Client: The target is an acyl carrier protein from Marinoscillum sp.: MITTAEIESLIKEMISKETGIRLTDMSSQSSFHQLGLDSVNSLFLLGDLEDALNLDIDPLSLYDNPTIESFSAYINDLQNARI

The starting antibody Fv, numbered sequentially along each chain, is: VH: QVQLPESGPRLVKPSETLSLTCSVSGESISRGRTKWTWIRQHPGKGLEWIGNIKSSGRTKYSPSLKTRLTISIDTSKNQFYLRLNSATAADTAVYYCARRALIYHPDTGRRTVEAVWGQGTTVTVSS VL: DIVMTQSPLSLPVTPGEPASISCRSSQSLYVINGINLLDWYLQKPGQSPQLLIYLASHRASGVPDRFSGSGSGTYFTLKISRVEAEDVGVYYCMQLLRTPPTFGQGTKVEIK

Predicted starting complex, target first:
């Protein structure tokens, strides 16, 4: 299991790899919409997180948790089986 | 180039276990971003999703079949399997294995969803 | 389970004419950033299904541009701008938002 801060770093790295956006241009309060994730890039993010963390991630969780920080907190809760 | 032939007994007696193998060729079953899937088609009817497995061994099952259903994977044989216990006539169908994957194309930088289905195998549950 | 309802169930066509198939879901399939978790498949006679459209509007590799998908939320459309004889078969929509993924009943397209 990894911390919420580690999950945020992982998500930022994955987005940077997928889009080319620099890590310095992202904050925990950045939204996936503001970062310009399209439908296919969003699927890649979810797939990469599921594989890296061995989780099932509800695709609607991006809607409910649209920022890096809110989504990372949700993923941390999911790891803890609290959802 | 990816091919997914299904194999296994074509006749199963009621109450026995329906067992099928999907043999994957043209790529490694250990590939990430891939769901290795079983789907069936009942005679003269539409399609029904059964379940899937990732190379990690993580599964999802149709709730209607879950209590009878096991999907497993053997990465050393490049195969995944369907096991459906307590077969009834309602399990008579054409069974497909399929793979839906997220594909990155390094030559163009494009990202796509791709699906490949096996040829299908008919399984009849009858005494 | 999310129920997928296709219309029409049978669609006789003349080659060269446009065709349109609709698919309605019992729940919204919209996620975020234009994502609708809906695929379209074609099962040609005697063949396995093949992917035509993913995420409601993206054509799969090798699919001719006469096929297009559109829609969002609960209502989706597959259009064929000019039907060819090779387009006959059964078309299915499939939702991938909730387990179990579910298919529409199918629309049989055939030459009249």
């Amino acid at each position: 299991m990894i911390t919420t801060a580690e999950i945020e770093s992982l998500i930022k790295e994955m987005i940077s790899k997928e889009t080319g956006i620099r890590l310095t241009d992202m904050s925990s309060q950045s939204s996936f919409h503001q970062l310009g994730l399209d439908s296919v890039n969003s699927l890649f993010l979810l797939g990469d997180l599921e594989d890296a963390l061995n989780l099932d991630i509800d695709p609607l969780s991006l809607y409910d948790n649209p920022t890096i920080e809110s989504f990372s907190a949700y993923i941390n809760d999911l790891q803890n089986a609290r959802i | 180039q990816v091919q997914l032939p299904e194999s296994g007994p074509r006749l199963v007696k009621p109450s026995e276990t329906l067992s099928l193998t999907c043999s994957v060729s043209g790529e490694s079953i250990s590939r990430g971003r891939t769901k290795w899937t079983w789907i069936r088609q009942h005679p003269g009817k539409g399609l029904e999703w059964i379940g899937n497995i990732k190379s990690s061994g993580r599964t999802k099952y149709s709730p209607s079949l879950k209590t009878r259903l096991t999907i497993s994977i053997d990465t050393s044989k490049n195969q995944f399997y369907l096991r459906l216990n307590s077969a009834t006539a309602a399990d008579t169908a054409v069974y497909y294995c399929a793979r839906r994957a997220l594909i990155y194309h390094p030559d163009t930088g494009r990202r796509t969803v791709e699906a490949v289905w096996g040829q299908g195998t008919t399984v009849t549950v009858s005494s | 389970d999310i129920v997928m309802t296709q219309s029409p169930l049978s669609l006789p066509v003349t080659p060269g004419e446009p065709a349109s198939i609709s698919c309605r879901s019992s729940q919204s399939l919209y996620v975020i950033n234009g994502i609708n978790l809906l695929d379209w498949y074609l099962q040609k006679p005697g063949q396995s299904p093949q992917l035509l459209i993913y995420l409601a509007s993206h054509r799969a590799s090798g699919v001719p541009d006469r096929f297009s998908g559109s829609g969002s939320g609960t209502y989706f459309t597959l259009k064929i701008s000019r039907v060819e004889a090779e387009d006959v078969g059964v078309y299915y929509c499939m939702q991938l938002l909730r387990t179990p993924p579910t298919f529409g009943q199918g629309t049989k397209v055939e030459i009249k």

Consultant: The structures and binding effects are computed, not measured, and may be mistaken.

Client: What consequence do heavy R111→L and light N33→Y have for binding?

Consultant: Predicted binding becomes weaker. Heavy R111, in CDR-H3, originally forms a salt bridge with target E18 and lies against F44, while light N33, in CDR-L1, hydrogen-bonds to the target L37 backbone. The variant cannot be placed reliably, so contacts cannot explain the loss. The starting design remains the template for further edits.

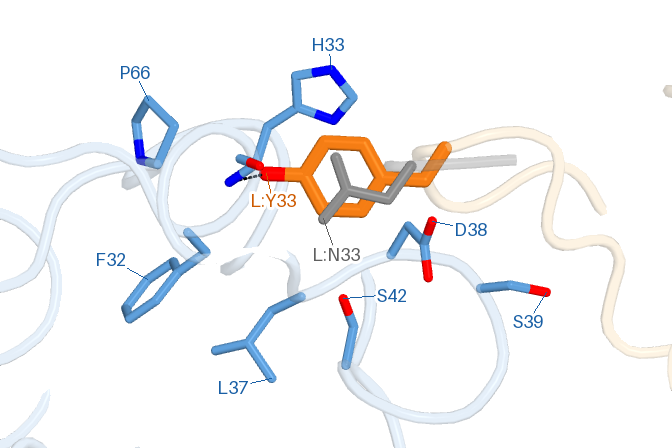
Light N33→Y, with the old side chain gray, the new one orange, and target residues including H33, L37 and S39 blue. Dashes in these pictures mark polar contacts in a single prediction; some don't hold up in repeat predictions, and the text doesn't count them.

Client: Do heavy R111→H and light L97→I weaken or strengthen binding?

Consultant: They greatly weaken predicted binding. Histidine is shorter than arginine and mostly neutral, and isoleucine reshapes a CDR-L3 side chain that rests on target P59 and L60. Either could matter, but this variant's placement is also uncertain.

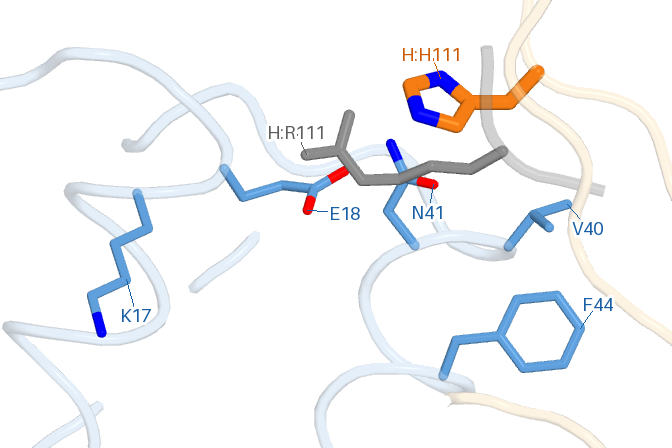
Heavy R111→H beside target E18 and F44.

Client: How would heavy G32→L and I103→V change engagement with the target?

Consultant: They strengthen modelled engagement, and both enter the template. In CDR-H1, leucine settles against target D51, which glycine only grazes. Heavy 103 just brushes target F44 either way, and heavy R33 loses its salt bridge to target E18. The added packing may explain the gain, though neither edit is isolated.

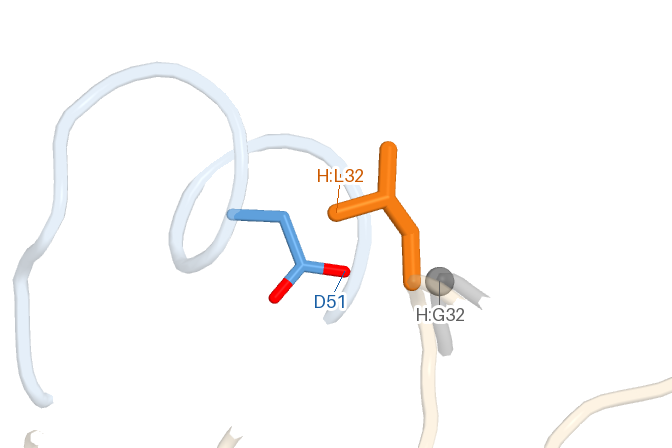
Heavy G32→L beside target D51.

Client: What does light V31→L do to binding?

Consultant: Binding is predicted to weaken, so valine stays. Both side chains sit against target P59 and L60, and the variant even adds contacts elsewhere, so the contacts leave this loss unexplained.

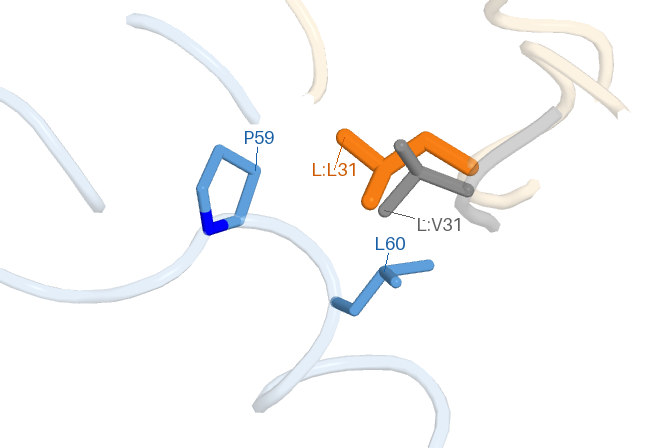
Light V31→L near target P59 and L60.

Client: Does heavy R111→N weaken or strengthen binding?

Consultant: It sharply weakens computed binding. Asparagine still meets target F44 and hydrogen-bonds to E18 and N41, but the E18 salt bridge is gone. This single edit suggests that neutral hydrogen bonds cannot replace a long, positive side chain here.

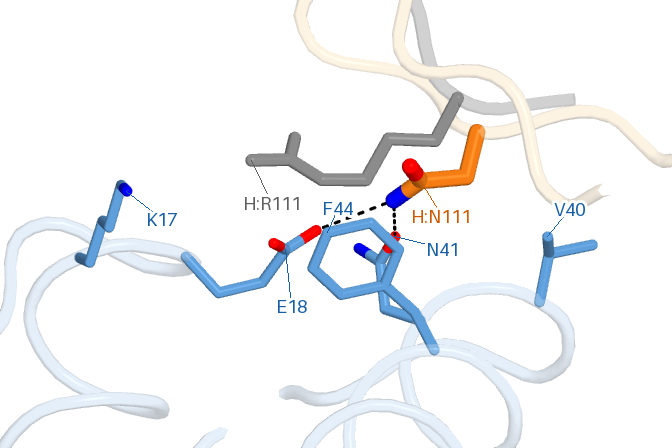
Heavy R111→N with target E18, N41 and F44.

Client: How would heavy R58→F and light L37→Y change engagement?

Consultant: They leave predicted engagement about the same, and the template stands. In CDR-H2, phenylalanine gives up arginine's hydrogen bonds to target N54 and lies against L55 and D56, with no positive charge near target R82. Light Y37 keeps the contact with target P59 and adds L43. Gains and losses may cancel.

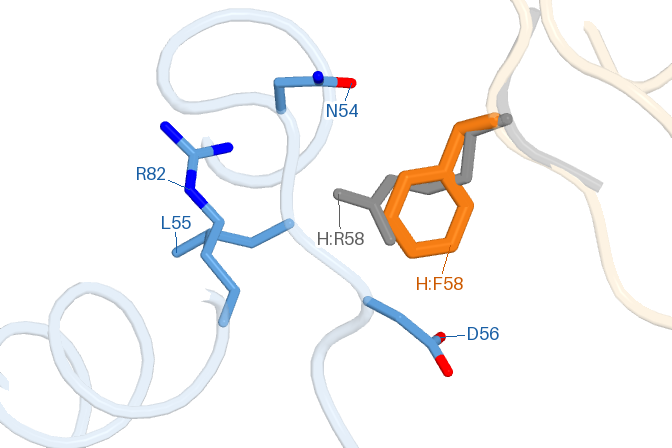
Heavy R58→F among target N54, L55, D56 and R82.

Client: What consequence do heavy R58→E and Y104→M have?

Consultant: Modelled binding becomes much weaker. Glutamate loses the contacts with target N54 and L55 and brings a negative charge near D56. Heavy 104 only skims target F44 before and after, so repulsion is the likelier cause, though the edits come together.

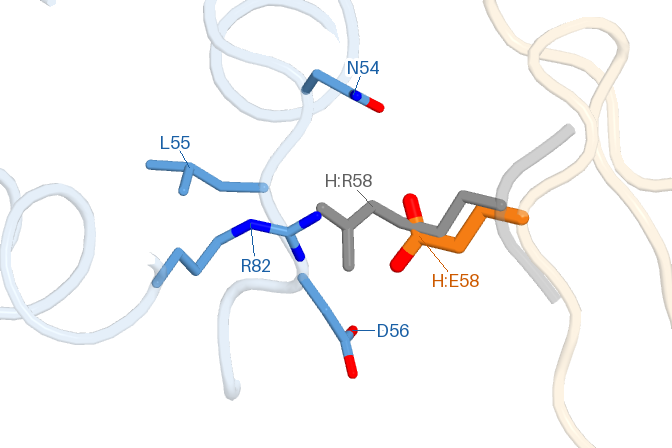
Heavy R58→E among target N54, L55, D56 and R82.

Client: Does heavy R33→M weaken or strengthen binding?

Consultant: It is predicted to weaken binding greatly. Methionine keeps the packing against target F44 and the backbone hydrogen bond to D51, and adds G47, but cannot form the salt bridge with D48. Hydrophobic contact apparently does not make up for that charge pair.

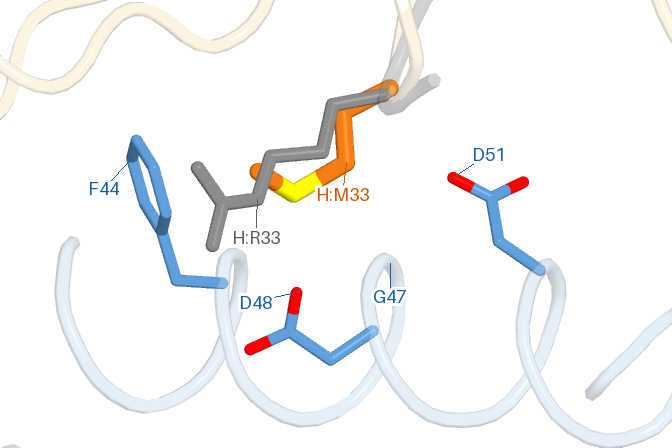
Heavy R33→M with target F44, G47, D48 and D51.

Client: How would heavy R111→L and light G34→L change engagement?

Consultant: Expected engagement falls steeply. Heavy L111 retains target F44 but loses E18, while light 34 hardly reaches target S39 in either form. This fits a need for the salt bridge, although replacing a flexible glycine could carry its own cost.

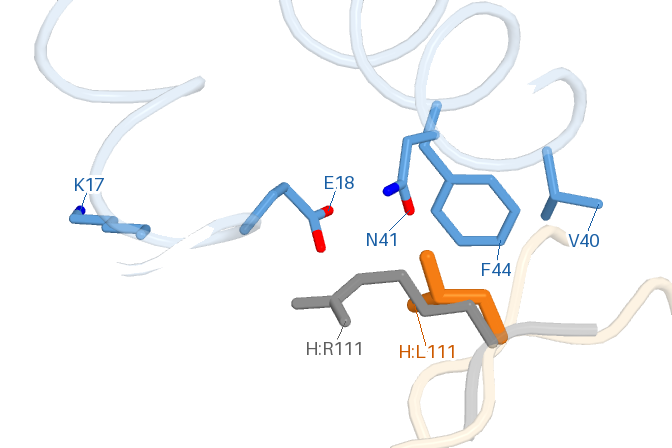
Heavy R111→L beside target E18 and F44.

Client: What do heavy L102→E and light R98→H do to binding?

Consultant: Predicted binding becomes far weaker. Heavy 102, in CDR-H3, still lies against target L43 and F44, but now puts a charge on that hydrophobic patch. Light 98, in CDR-L3, trades a salt bridge with target D58 for a faint touch on L60. Both are plausible costs.

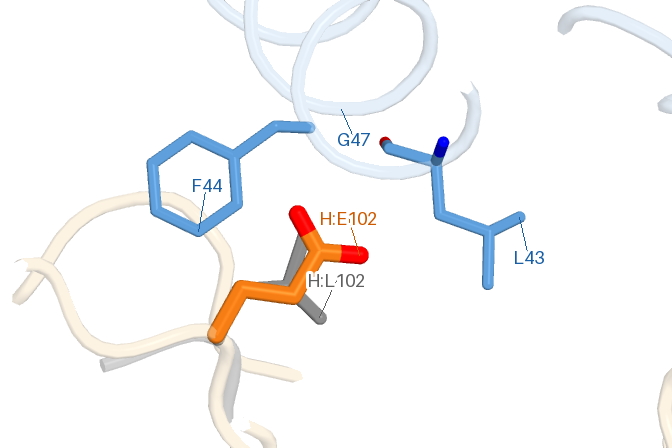
Heavy L102→E near target L43, F44 and G47.

Client: Do heavy L32→G and R111→N weaken or strengthen binding?

Consultant: They weaken computed binding by a wide margin. Glycine loses the packing on target D51, and asparagine again swaps the target E18 salt bridge for hydrogen bonds. Heavy R33 regains its own bridge to E18, apparently without compensating. The template keeps heavy L32 and R111.

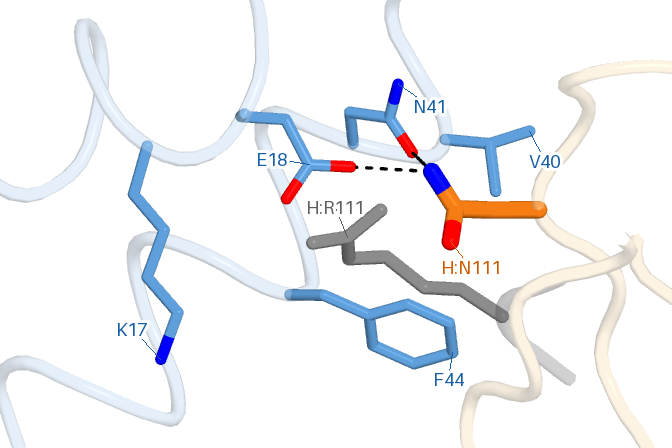
Heavy R111→N near target E18, N41 and F44.

Client: How would heavy Y104→K and light N33→Y change engagement?

Consultant: They strengthen predicted engagement, and both join the template. Light Y33 keeps the hydrogen bond to the target L37 backbone and spreads its ring across H33, L37, D38 and S42. Heavy K104 only grazes target E18 and F44, though its charge may suit E18. The broader packing seems the likelier contributor.

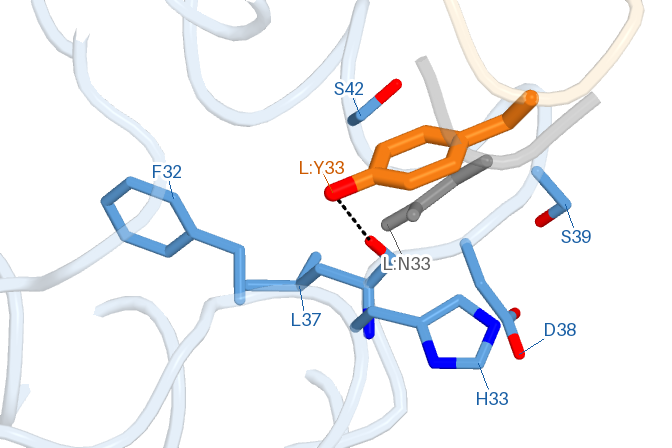
Light N33→Y with target H33, L37, D38 and S42.

Client: What consequence does light Y33→N have on its own?

Consultant: Modelled binding becomes weaker, so tyrosine stays. Asparagine hydrogen-bonds to the backbone at target L37 and S39 but lacks the ring's packing. This reversal isolates a benefit from tyrosine, and suggests that the first variant suffers from its other edit, heavy R111→L.

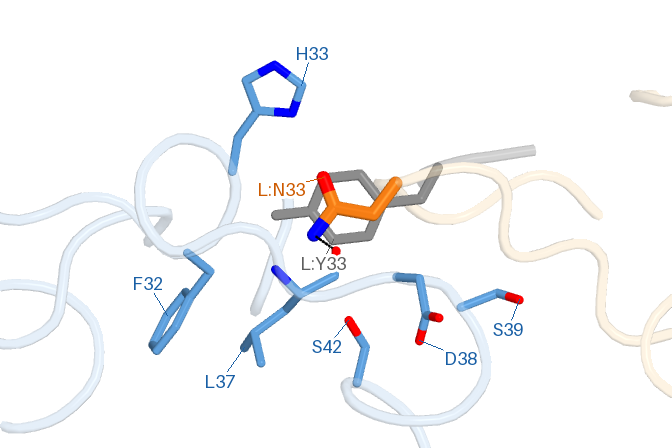
Light Y33→N with target H33, L37, S39 and S42.

Client: Do heavy R111→W and light Y30→W weaken or strengthen binding?

Consultant: They weaken predicted binding. Heavy W111 covers target E18, V40, N41 and F44 and hydrogen-bonds to E18, but makes no salt bridge. Light W30 reaches target Y63, where tyrosine only brushes L60. Heavy L32 and R33 also lose contacts with target D51. The extra aromatic surface seems not to repay these losses.

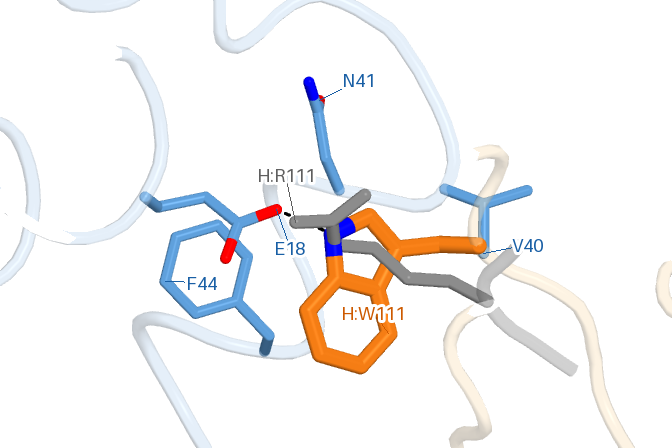
Heavy R111→W among target E18, V40, N41 and F44.

Client: How would light I35→M change engagement?

Consultant: It strengthens computed engagement and enters the template. This CDR-L1 residue keeps its contacts with target S39 and L43 and adds S42. Light Y33 gives up target S42 but gains F32 and a backbone hydrogen bond with S39. The longer, flexible methionine probably fits this helical surface better than branched isoleucine.

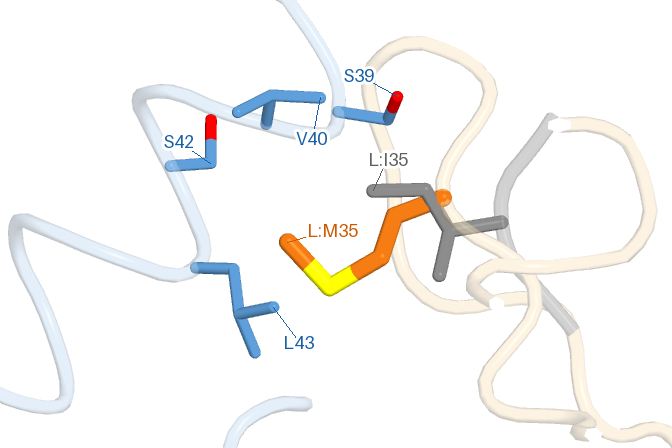
Light I35→M beside target S39, S42 and L43.

Client: Which design is best overall?

Consultant: The one carrying heavy G32→L, I103→V and Y104→K with light N33→Y and I35→M. It is predicted to bind far better than the start, with a confidently modelled interface. Its sequence is: VH: QVQLPESGPRLVKPSETLSLTCSVSGESISRLRTKWTWIRQHPGKGLEWIGNIKSSGRTKYSPSLKTRLTISIDTSKNQFYLRLNSATAADTAVYYCARRALVKHPDTGRRTVEAVWGQGTTVTVSS VL: DIVMTQSPLSLPVTPGEPASISCRSSQSLYVIYGMNLLDWYLQKPGQSPQLLIYLASHRASGVPDRFSGSGSGTYFTLKISRVEAEDVGVYYCMQLLRTPPTFGQGTKVEIK

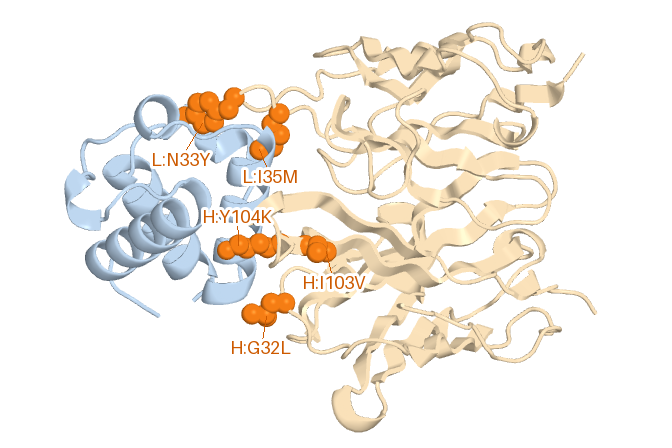
The final complex, with the target pale blue, the binder pale orange, and side chains that differ from the start as orange spheres.

Client: What does this target want from a binder?

Consultant: The predictions favor positive side chains facing the target's acidic residues, most clearly heavy R111 at target E18 and heavy R33 at target D48, both also lying against F44. Heavy K54 pairs with target E50 and D51, and light R98 with target D58, though neither is tested alone.

They also favor aromatic light Y33 across target F32, H33, L37 and D38, flexible light M35 along target S39, S42 and L43, and compact light V31 at target P59 and L60. Leucine appears to suit heavy 102, on target L43 and F44, and heavy 32, on target D51, although that evidence comes from paired edits.

The predictions argue against acidic residues at heavy 58 or 102, again from paired edits, against leucine at light 31, and above all against trading heavy R33 or R111 for a neutral side chain, even one that touches more of the target.